The target is the pentacotripeptide-repeat region of a PRORP domain-containing protein from Mesangiospermae.

Target sequence: MGLYGCQPNEYTYSYLAKGLCEKGRVSEGIGYYKEMRGKKGLVPTSSTYMILICSLSMERRYEEATEIMFDMLNNSMVPDLLTYKTLLEGICSEGKENEAFELLEEVRKKQGAMGDRTYKNILNGLHFVSQE

Starting binder sequence: GKPETPERFERIMSFLGEHIGEIFRLLKELFAAGPEEADDIEDRIEDVAIDALDYVSKQIAETDDPAVRALLKGFDFFFLLINRFVFLQREAR

Co-folded model of the target and the binder:
């Protein structure tokens, strides 16, 4: 809610969601993301998407992180390598190797989501983590 | 994993040093460049970073020494942050 008649915009919601996640208040940050996407129809910045995905992954909330990753991809924004690896290697480290490989292949099929070099790096990292 | 030797460790550090040096040289070029040159320089930085990431991933898989492995994971994270920096630079443009 803005003072002097201003309405919150995507940068306001992105700032709040990002800041809360960075302080470890991930559920509150996700709350603002959901409000922005659902009630306001606003789209987060790329950096906000990536912080949401990584914060959820670090809390082992992989299903939520995956949903937000696909929301990001469906809005024509591509996660960076660190974001992909944080989520996918996190899933592998939980013993869900097949799910991580299946998710990697699903993302790979989306046009523009992942180049060959990025894919090979992620694939090799998953093989290593799954063998640990 | 392969046994750690002084010669192997020296080769790893030399490779990483050369790639870090090249990244800083390219970053200096990037900060001096206009928008028209930036994409090509950023492509070069990404290539160097991904080459280093591929190398570090292989070395981590072949290293049993916990201290060397931890050091290599630190370099892995450094190159991932370089990749993110380039990503954010392109997005800001």
């Amino acid at each position: 809610m803005g003072l002097y008649g201003c309405q919150p915009n995507e940068y306001t919601y992105s700032y709040l969601a990002k800041g809360l996640c960075e302080k470890g208040r991930v559920s509150e940050g996700i709350g603002y993301y959901k409000e922005m996407r659902g009630k306001k129809g606003l789209v987060p910045t790329s950096s906000t998407y990536m912080i949401l995905i990584c914060s959820l992954s670090m809390e082992r909330r992989y299903e939520e992180a995956t949903e937000i990753m696909f929301d990001m991809l469906n809005n024509s924004m591509v996660p960076d390598l660190l974001t992909y690896k944080t989520l996918l290697e996190g899933i592998c480290s939980e013993g869900k190797e097949n799910e991580a490989f299946e998710l990697l292949e699903e993302v790979r099929k989306k046009q523009g989501a992942m180049g060959d070099r990025t894919y090979k790096n992620i694939l090799n990292g998953l093989h290593f983590v799954s063998q640990e | 994993g392969k046994p750690e030797t002084p010669e192997r460790f020296e080769r790893i550090m030399s490779f990483l040093g050369e790639h870090i040096g090249e990244i800083f040289r390219l970053l200096k070029e990037l900060f001096a460049a206009g928008p028209e040159e930036a994409d090509d320089i950023e492509d070069r930085i990404e290539d160097v970073a991904i080459d280093a990431l591929d190398y570090v991933s292989k070395q981590i898989a072949e290293t049993d020494d916990p201290a060397v492995r931890a050091l290599l994971k630190g370099f892995d994270f450094f190159f991932l942050l370089i990749n993110r920096f380039v990503f954010l630079q392109r997005e800001a443009r």

All structures and binding changes here are computed predictions, not measurements.

## Round 1: positions 53 and 69

Would L to Q at position 53, with R to V at position 69, make the binder better? Probably not; predicted binding is worse. Q53 turns a faint contact with target N121 into a hydrogen bond, but V69 loses the arginine's light touch on target F128 and E132. Binder F87 also slips off target V78. The starting design stays.

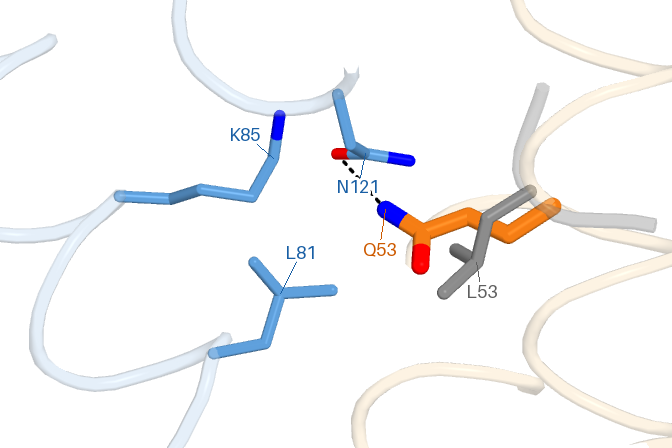
L to Q at position 53 near target L81, K85 and N121, with the old side chain gray, the new one orange and target residues blue. These views use one predicted model apiece and draw its polar contacts as dashes; the discussion ignores those that don't recur across predictions.

## Round 2: position 61

Suppose someone swapped A to H at position 61. Would that be an upgrade? Yes, a predicted upgrade. Both residues, in the binder's second helix, rest against target F128, but histidine's ring probably offers that aromatic side chain more surface. Binder S57 now meets F128 too. This becomes the best design so far, and H61 carries forward.

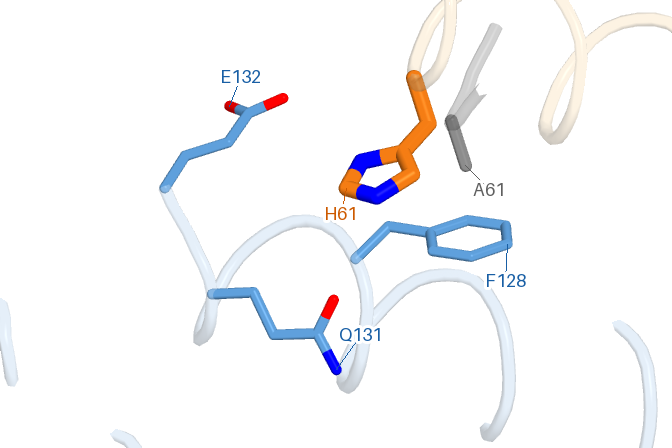
A to H at position 61, with target F128, Q131 and E132.

## Round 3: positions 50 and 87

Should I to L at position 50 and F to E at position 87 be kept? No; they are predicted to undermine binding. L50 lies against target R117 as isoleucine did. In the third helix, E87 gives up the ring's contacts with target M50, V78 and D80, plausibly because a carboxylate suits neither greasy nor acidic neighbors. Binder D54 also loses its hydrogen bond to target N121.

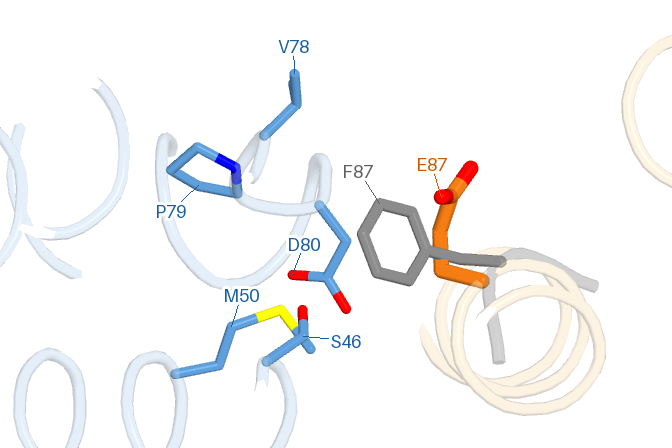
F to E at position 87, with target S46, M50, V78, P79 and D80.

## Round 4: positions 77 and 84

With F to M at position 77 and R to G at position 84, is predicted binding stronger or weaker? Much weaker, with no reliable placement on the target. Binder F77 had covered target L82. Binder R84 had leaned on target M50, formed a salt bridge with D80 and hydrogen-bonded to T83. Glycine can do none of that, though the paired change leaves the blame unsettled.

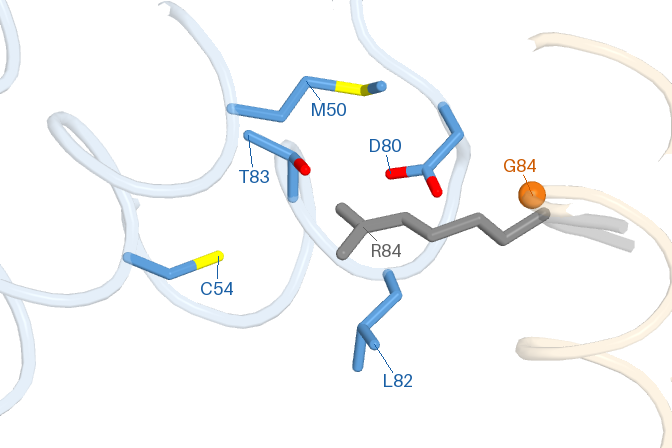
R to G at position 84, with target M50, C54, D80, L82 and T83.

## Round 5: positions 84 and 88

Would R to A at position 84, with L to Q at position 88, improve the binder? Probably not; it looks far worse, with no convincing predicted complex. Binder L88 only grazed target M50, so the likelier cause is losing R84's charge and reach. Alanine favors helices, but cannot pair with target D80.

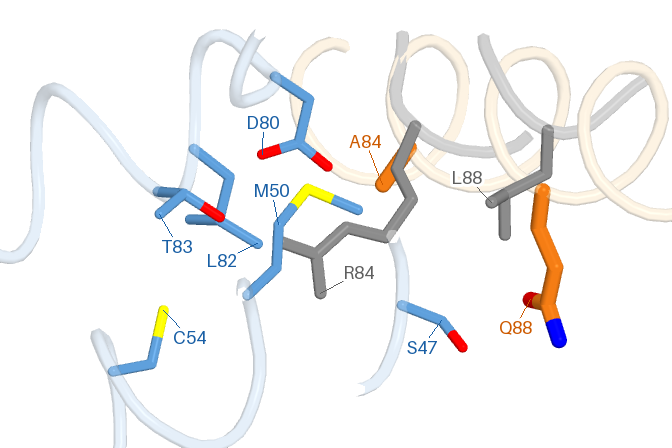
R to A at position 84 and L to Q at position 88, with target S47, M50, C54, D80, L82 and T83.

## Round 6: positions 47 and 50

Suppose we changed D to Y at position 47 and I to R at position 50. Is that an upgrade? No, a steep predicted downgrade, and the docking becomes uncertain. Binder D47 brushed target R117, while I50 sat against it. Removing an acid and adding a base beside that arginine may create repulsion.

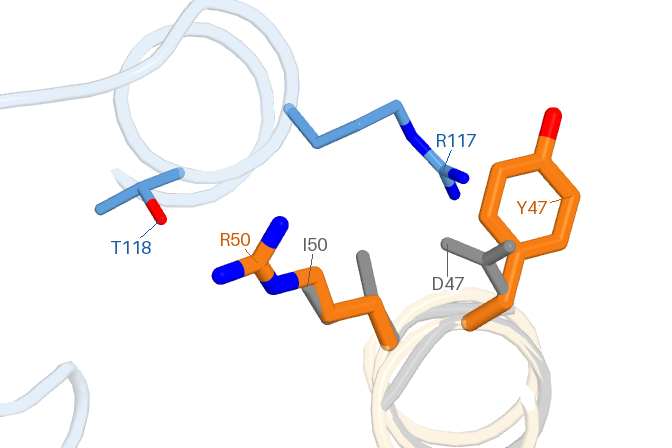
D to Y at position 47 and I to R at position 50 near target R117 and T118, with the variant laid onto the earlier design's pose.

## Round 7: positions 51 and 87

Should D to E at position 51 and F to A at position 87 go forward? No; predicted binding falls sharply, and no dependable arrangement emerges. These mutations disturb two separate sites: binder D51's salt bridge with target R117, and binder F87's fit against target M50, V78 and D80. Weakening both may be too much.

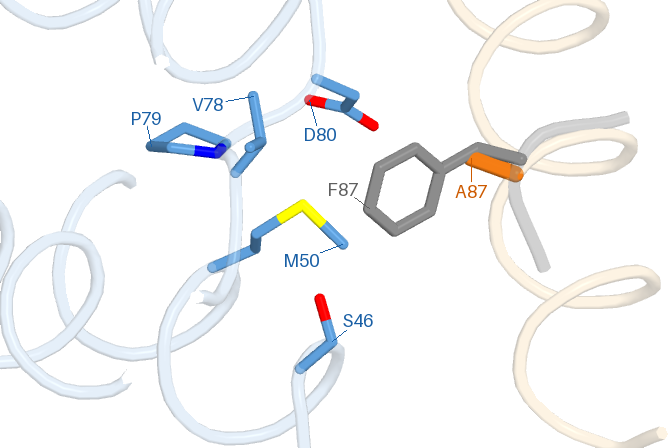
F to A at position 87, with target S46, M50, V78, P79 and D80.

## Round 8: positions 47 and 77

Which word fits binding after D to P at position 47 and F to M at position 77: stronger or weaker? Weaker, by prediction. P47 rests on target R117 and M77 still reaches target L82, so the contacts don't explain the drop. Proline may strain the second helix, or methionine may cover L82 less well.

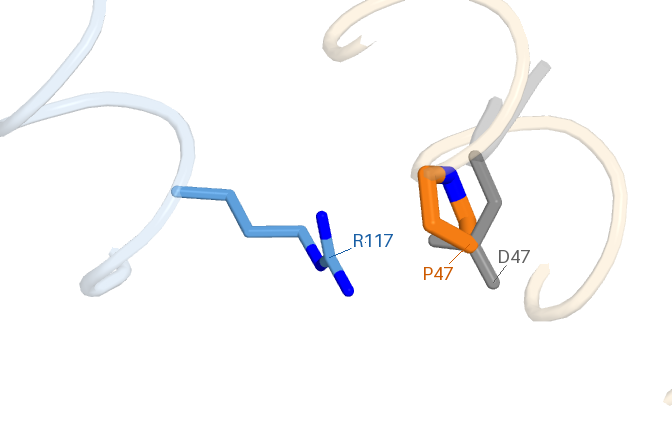
D to P at position 47, with target R117.

## Round 9: position 77

Would F to D at position 77 make a better binder? Probably not; predicted binding is far worse. The binder adopts a different pose, with D77 against target P8 instead of L82. A small charged group is a poor partner for leucine, which suggests the original arrangement needs a hydrophobic residue here.

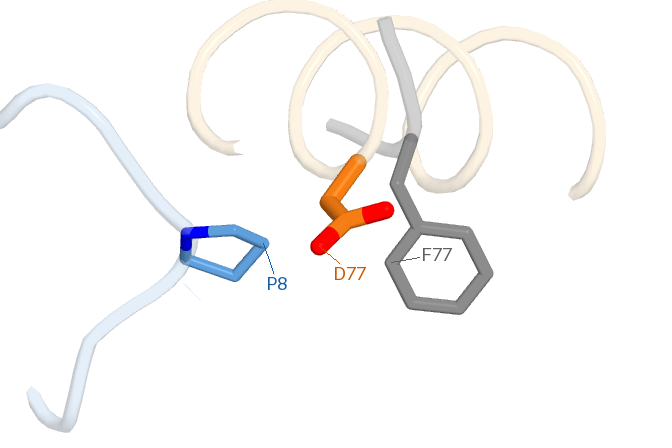
F to D at position 77 near target P8, with the old binder laid onto the new pose.

## Round 10: positions 69 and 81

Suppose R to E at position 69 came with L to I at position 81. An upgrade? No, a predicted downgrade. In the best design so far, binder R69 forms a salt bridge with target E132; E69 loses it and may repel that acid. Binder I81 also loses the leucine's marginal contact with target L82.

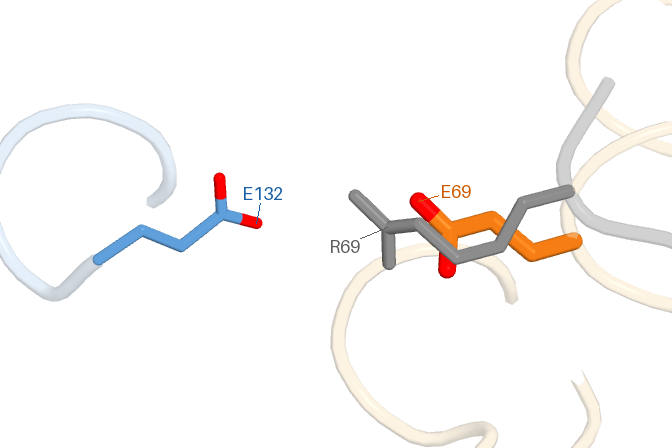
R to E at position 69, with target E132.

## Round 11: position 84

Is R to E at position 84 worth keeping? No; it badly undermines predicted binding, leaving no trustworthy complex. This lone mutation shows how much depends on binder R84. Glutamate cannot replace its hydrogen-bond donors, and would put a negative charge beside target D80.

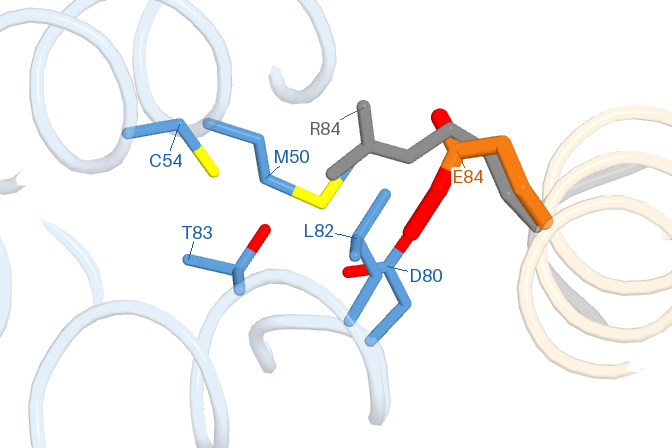
R to E at position 84, with target M50, C54, D80, L82 and T83.

## Round 12: positions 50 and 80

After I to L at position 50 and L to Y at position 80, is binding stronger or weaker? Much weaker, the prediction says. L50 still meets target R117, and Y80 keeps the leucine's partners, target L81, L82 and K85. Binder S57 leaves target F128, but that hardly explains so large a fall. Tyrosine may be too bulky here, though it is not tested alone.

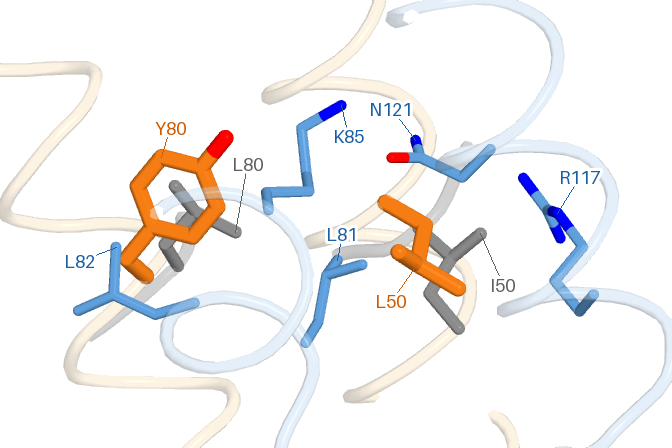
L to Y at position 80 and I to L at position 50, with target L81, L82, K85, R117 and N121.

## Round 13: positions 51 and 58

Would D to E at position 51, with K to N at position 58, help? Probably not; modelled binding is worse. N58 skims target F128 much as lysine did, whereas E51 loses the salt bridge to target R117. The charge is unchanged, so aspartate's shorter reach may be what fits.

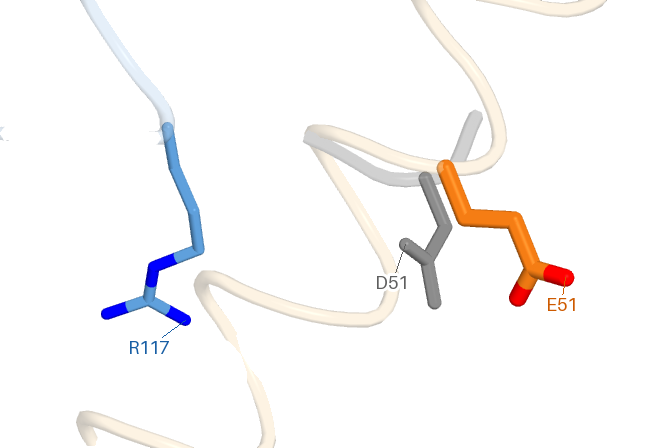
D to E at position 51, with target R117.

## Round 14: position 87

Suppose we made only F to A at position 87. Would that be an upgrade? No, a predicted downgrade. Alanine is too short to reach target M50, V78 and D80, and other contacts shift, including loss of binder R69's salt bridge with target E132. The drop is smaller than in round 7, suggesting that E51 added to the damage there.

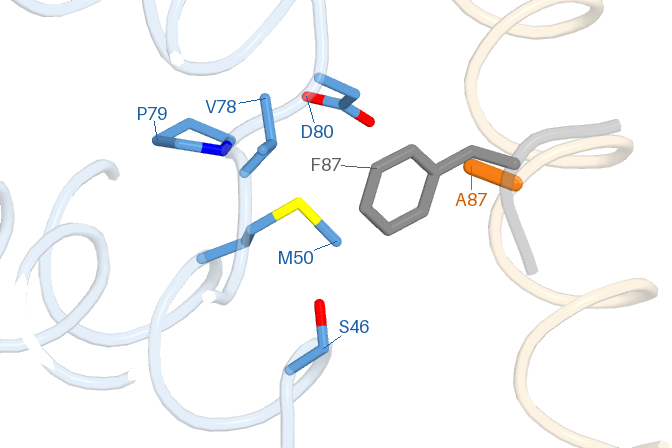
F to A at position 87, with target S46, M50, V78, P79 and D80.

## Round 15: position 84

Should R to K at position 84 be adopted? No; predicted binding drops steeply, and the binder's placement is again uncertain. Positive charge alone seems insufficient. Arginine's broad guanidinium group can probably engage target D80 and T83 together in a way lysine's single amine cannot.

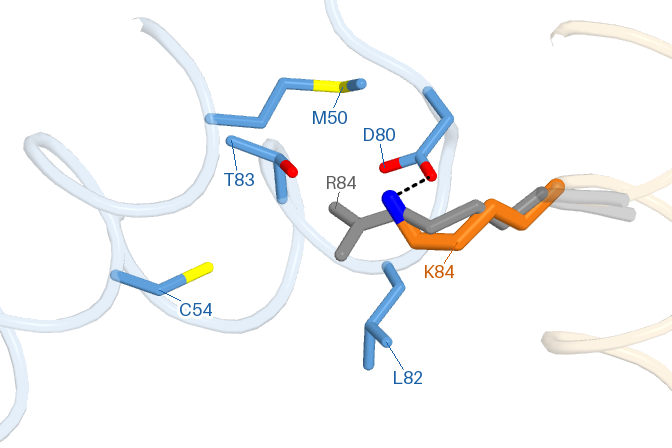
R to K at position 84, with target M50, C54, D80, L82 and T83.

## Round 16: position 47

Does D to Y at position 47 leave predicted binding stronger or weaker? Weaker. Y47 lies against target R117 and gains a backbone hydrogen bond to it, but binder D51 loses its salt bridge to that arginine, apparently a poor trade. Round 6 fared worse still, suggesting that R50 contributed there.

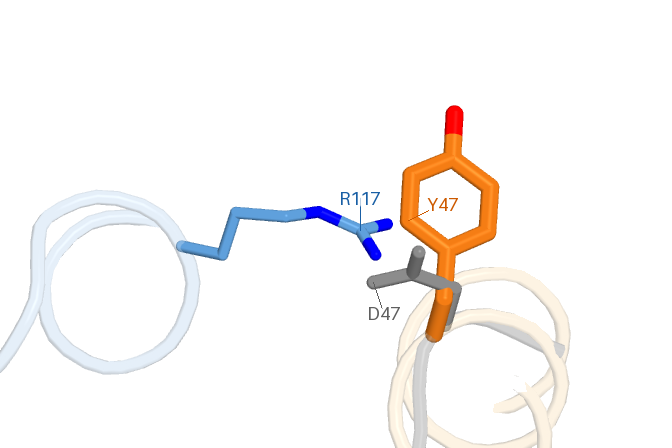
D to Y at position 47, with target R117.

## Round 17: positions 87 and 91

Would F to Y at position 87, with E to D at position 91, make the binder better? Probably, yes; predicted binding is far better. Y87 keeps the ring's contacts with target M50, V78 and D80, and adds hydrogen bonds to S46 and the backbone of V78. D91 hydrogen-bonds to target S46 as glutamate did. Tyrosine's hydroxyl is a plausible reason, but neither mutation is tested alone. Both join H61 in the best design so far.

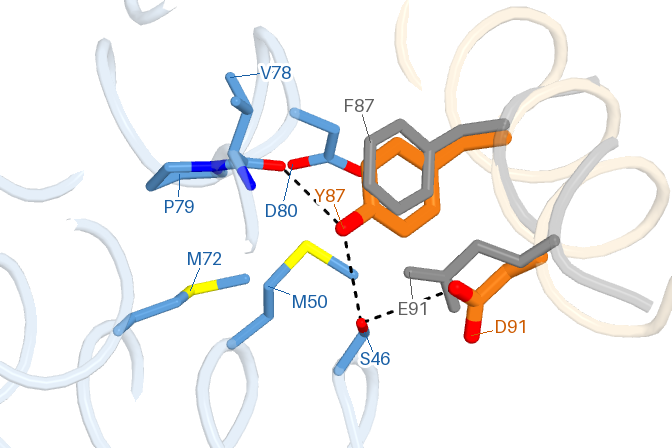
F to Y at position 87 and E to D at position 91, with target S46, M50, M72, V78, P79 and D80.

## Round 18: position 88

Suppose someone swapped L to Q at position 88. An upgrade? No, the prediction is more of a wash. Q88 gives up only fleeting contacts with target S47 and M50. Binder D47 gains a salt bridge to target R117, while binder R84 leaves M50 and Y87 loses its hydrogen bond to target S46. These shifts may cancel out, and L88 stays.

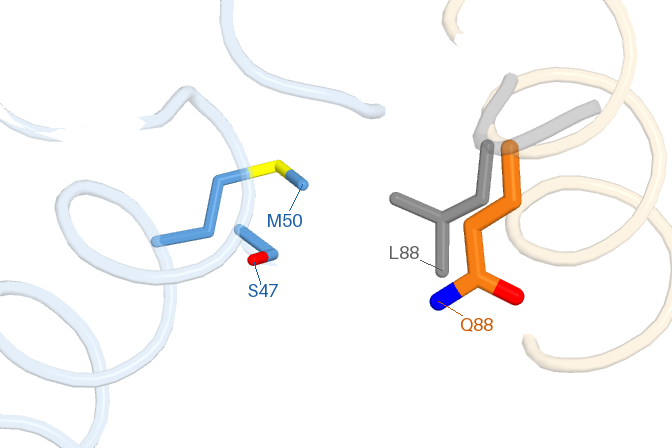
L to Q at position 88, with target S47 and M50.

## What this target wants

The best design overall comes from round 17 and carries H61, Y87 and D91. Its modelled interface is confident, and its predicted binding is far better than the starting design's.

Final binder sequence: GKPETPERFERIMSFLGEHIGEIFRLLKELFAAGPEEADDIEDRIEDVAIDALDYVSKQIHETDDPAVRALLKGFDFFFLLINRFVYLQRDAR

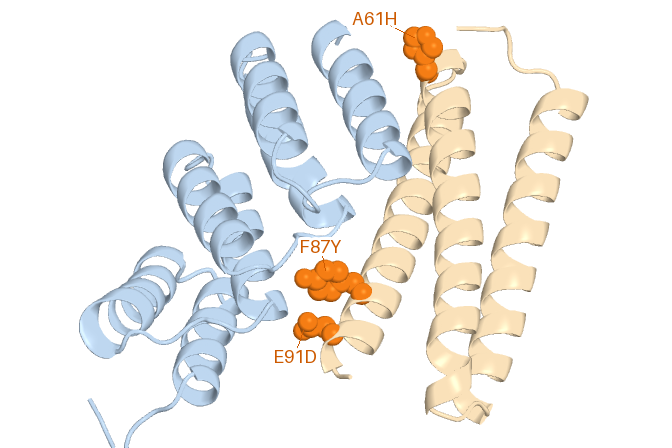
The final complex, with the target pale blue, the binder pale orange and side chains that differ from the start as orange spheres.

On the binder's third helix, the predictions favor arginine at position 84, facing target D80 and T83; even lysine falls far short. They favor an aromatic ring at position 87 over target M50 and V78, best as tyrosine paired with D91 near target S46. Hydrophobic F77 and L80 cover the patch around target L82, while position 88 tolerates glutamine.

On the second helix, they favor I50, D51 and D54 around target R117, with D54 also reaching target N121. Histidine beats alanine at position 61 against target F128, and R69 appears useful near target E132.

The predictions argue against acids at binder positions 77 and 84, shrinking position 87, and tyrosine at position 47. Paired mutations also cast doubt on R50, E51, E69, Y80 and E87. A new contact is no guarantee of better predicted binding, especially when it displaces a salt bridge.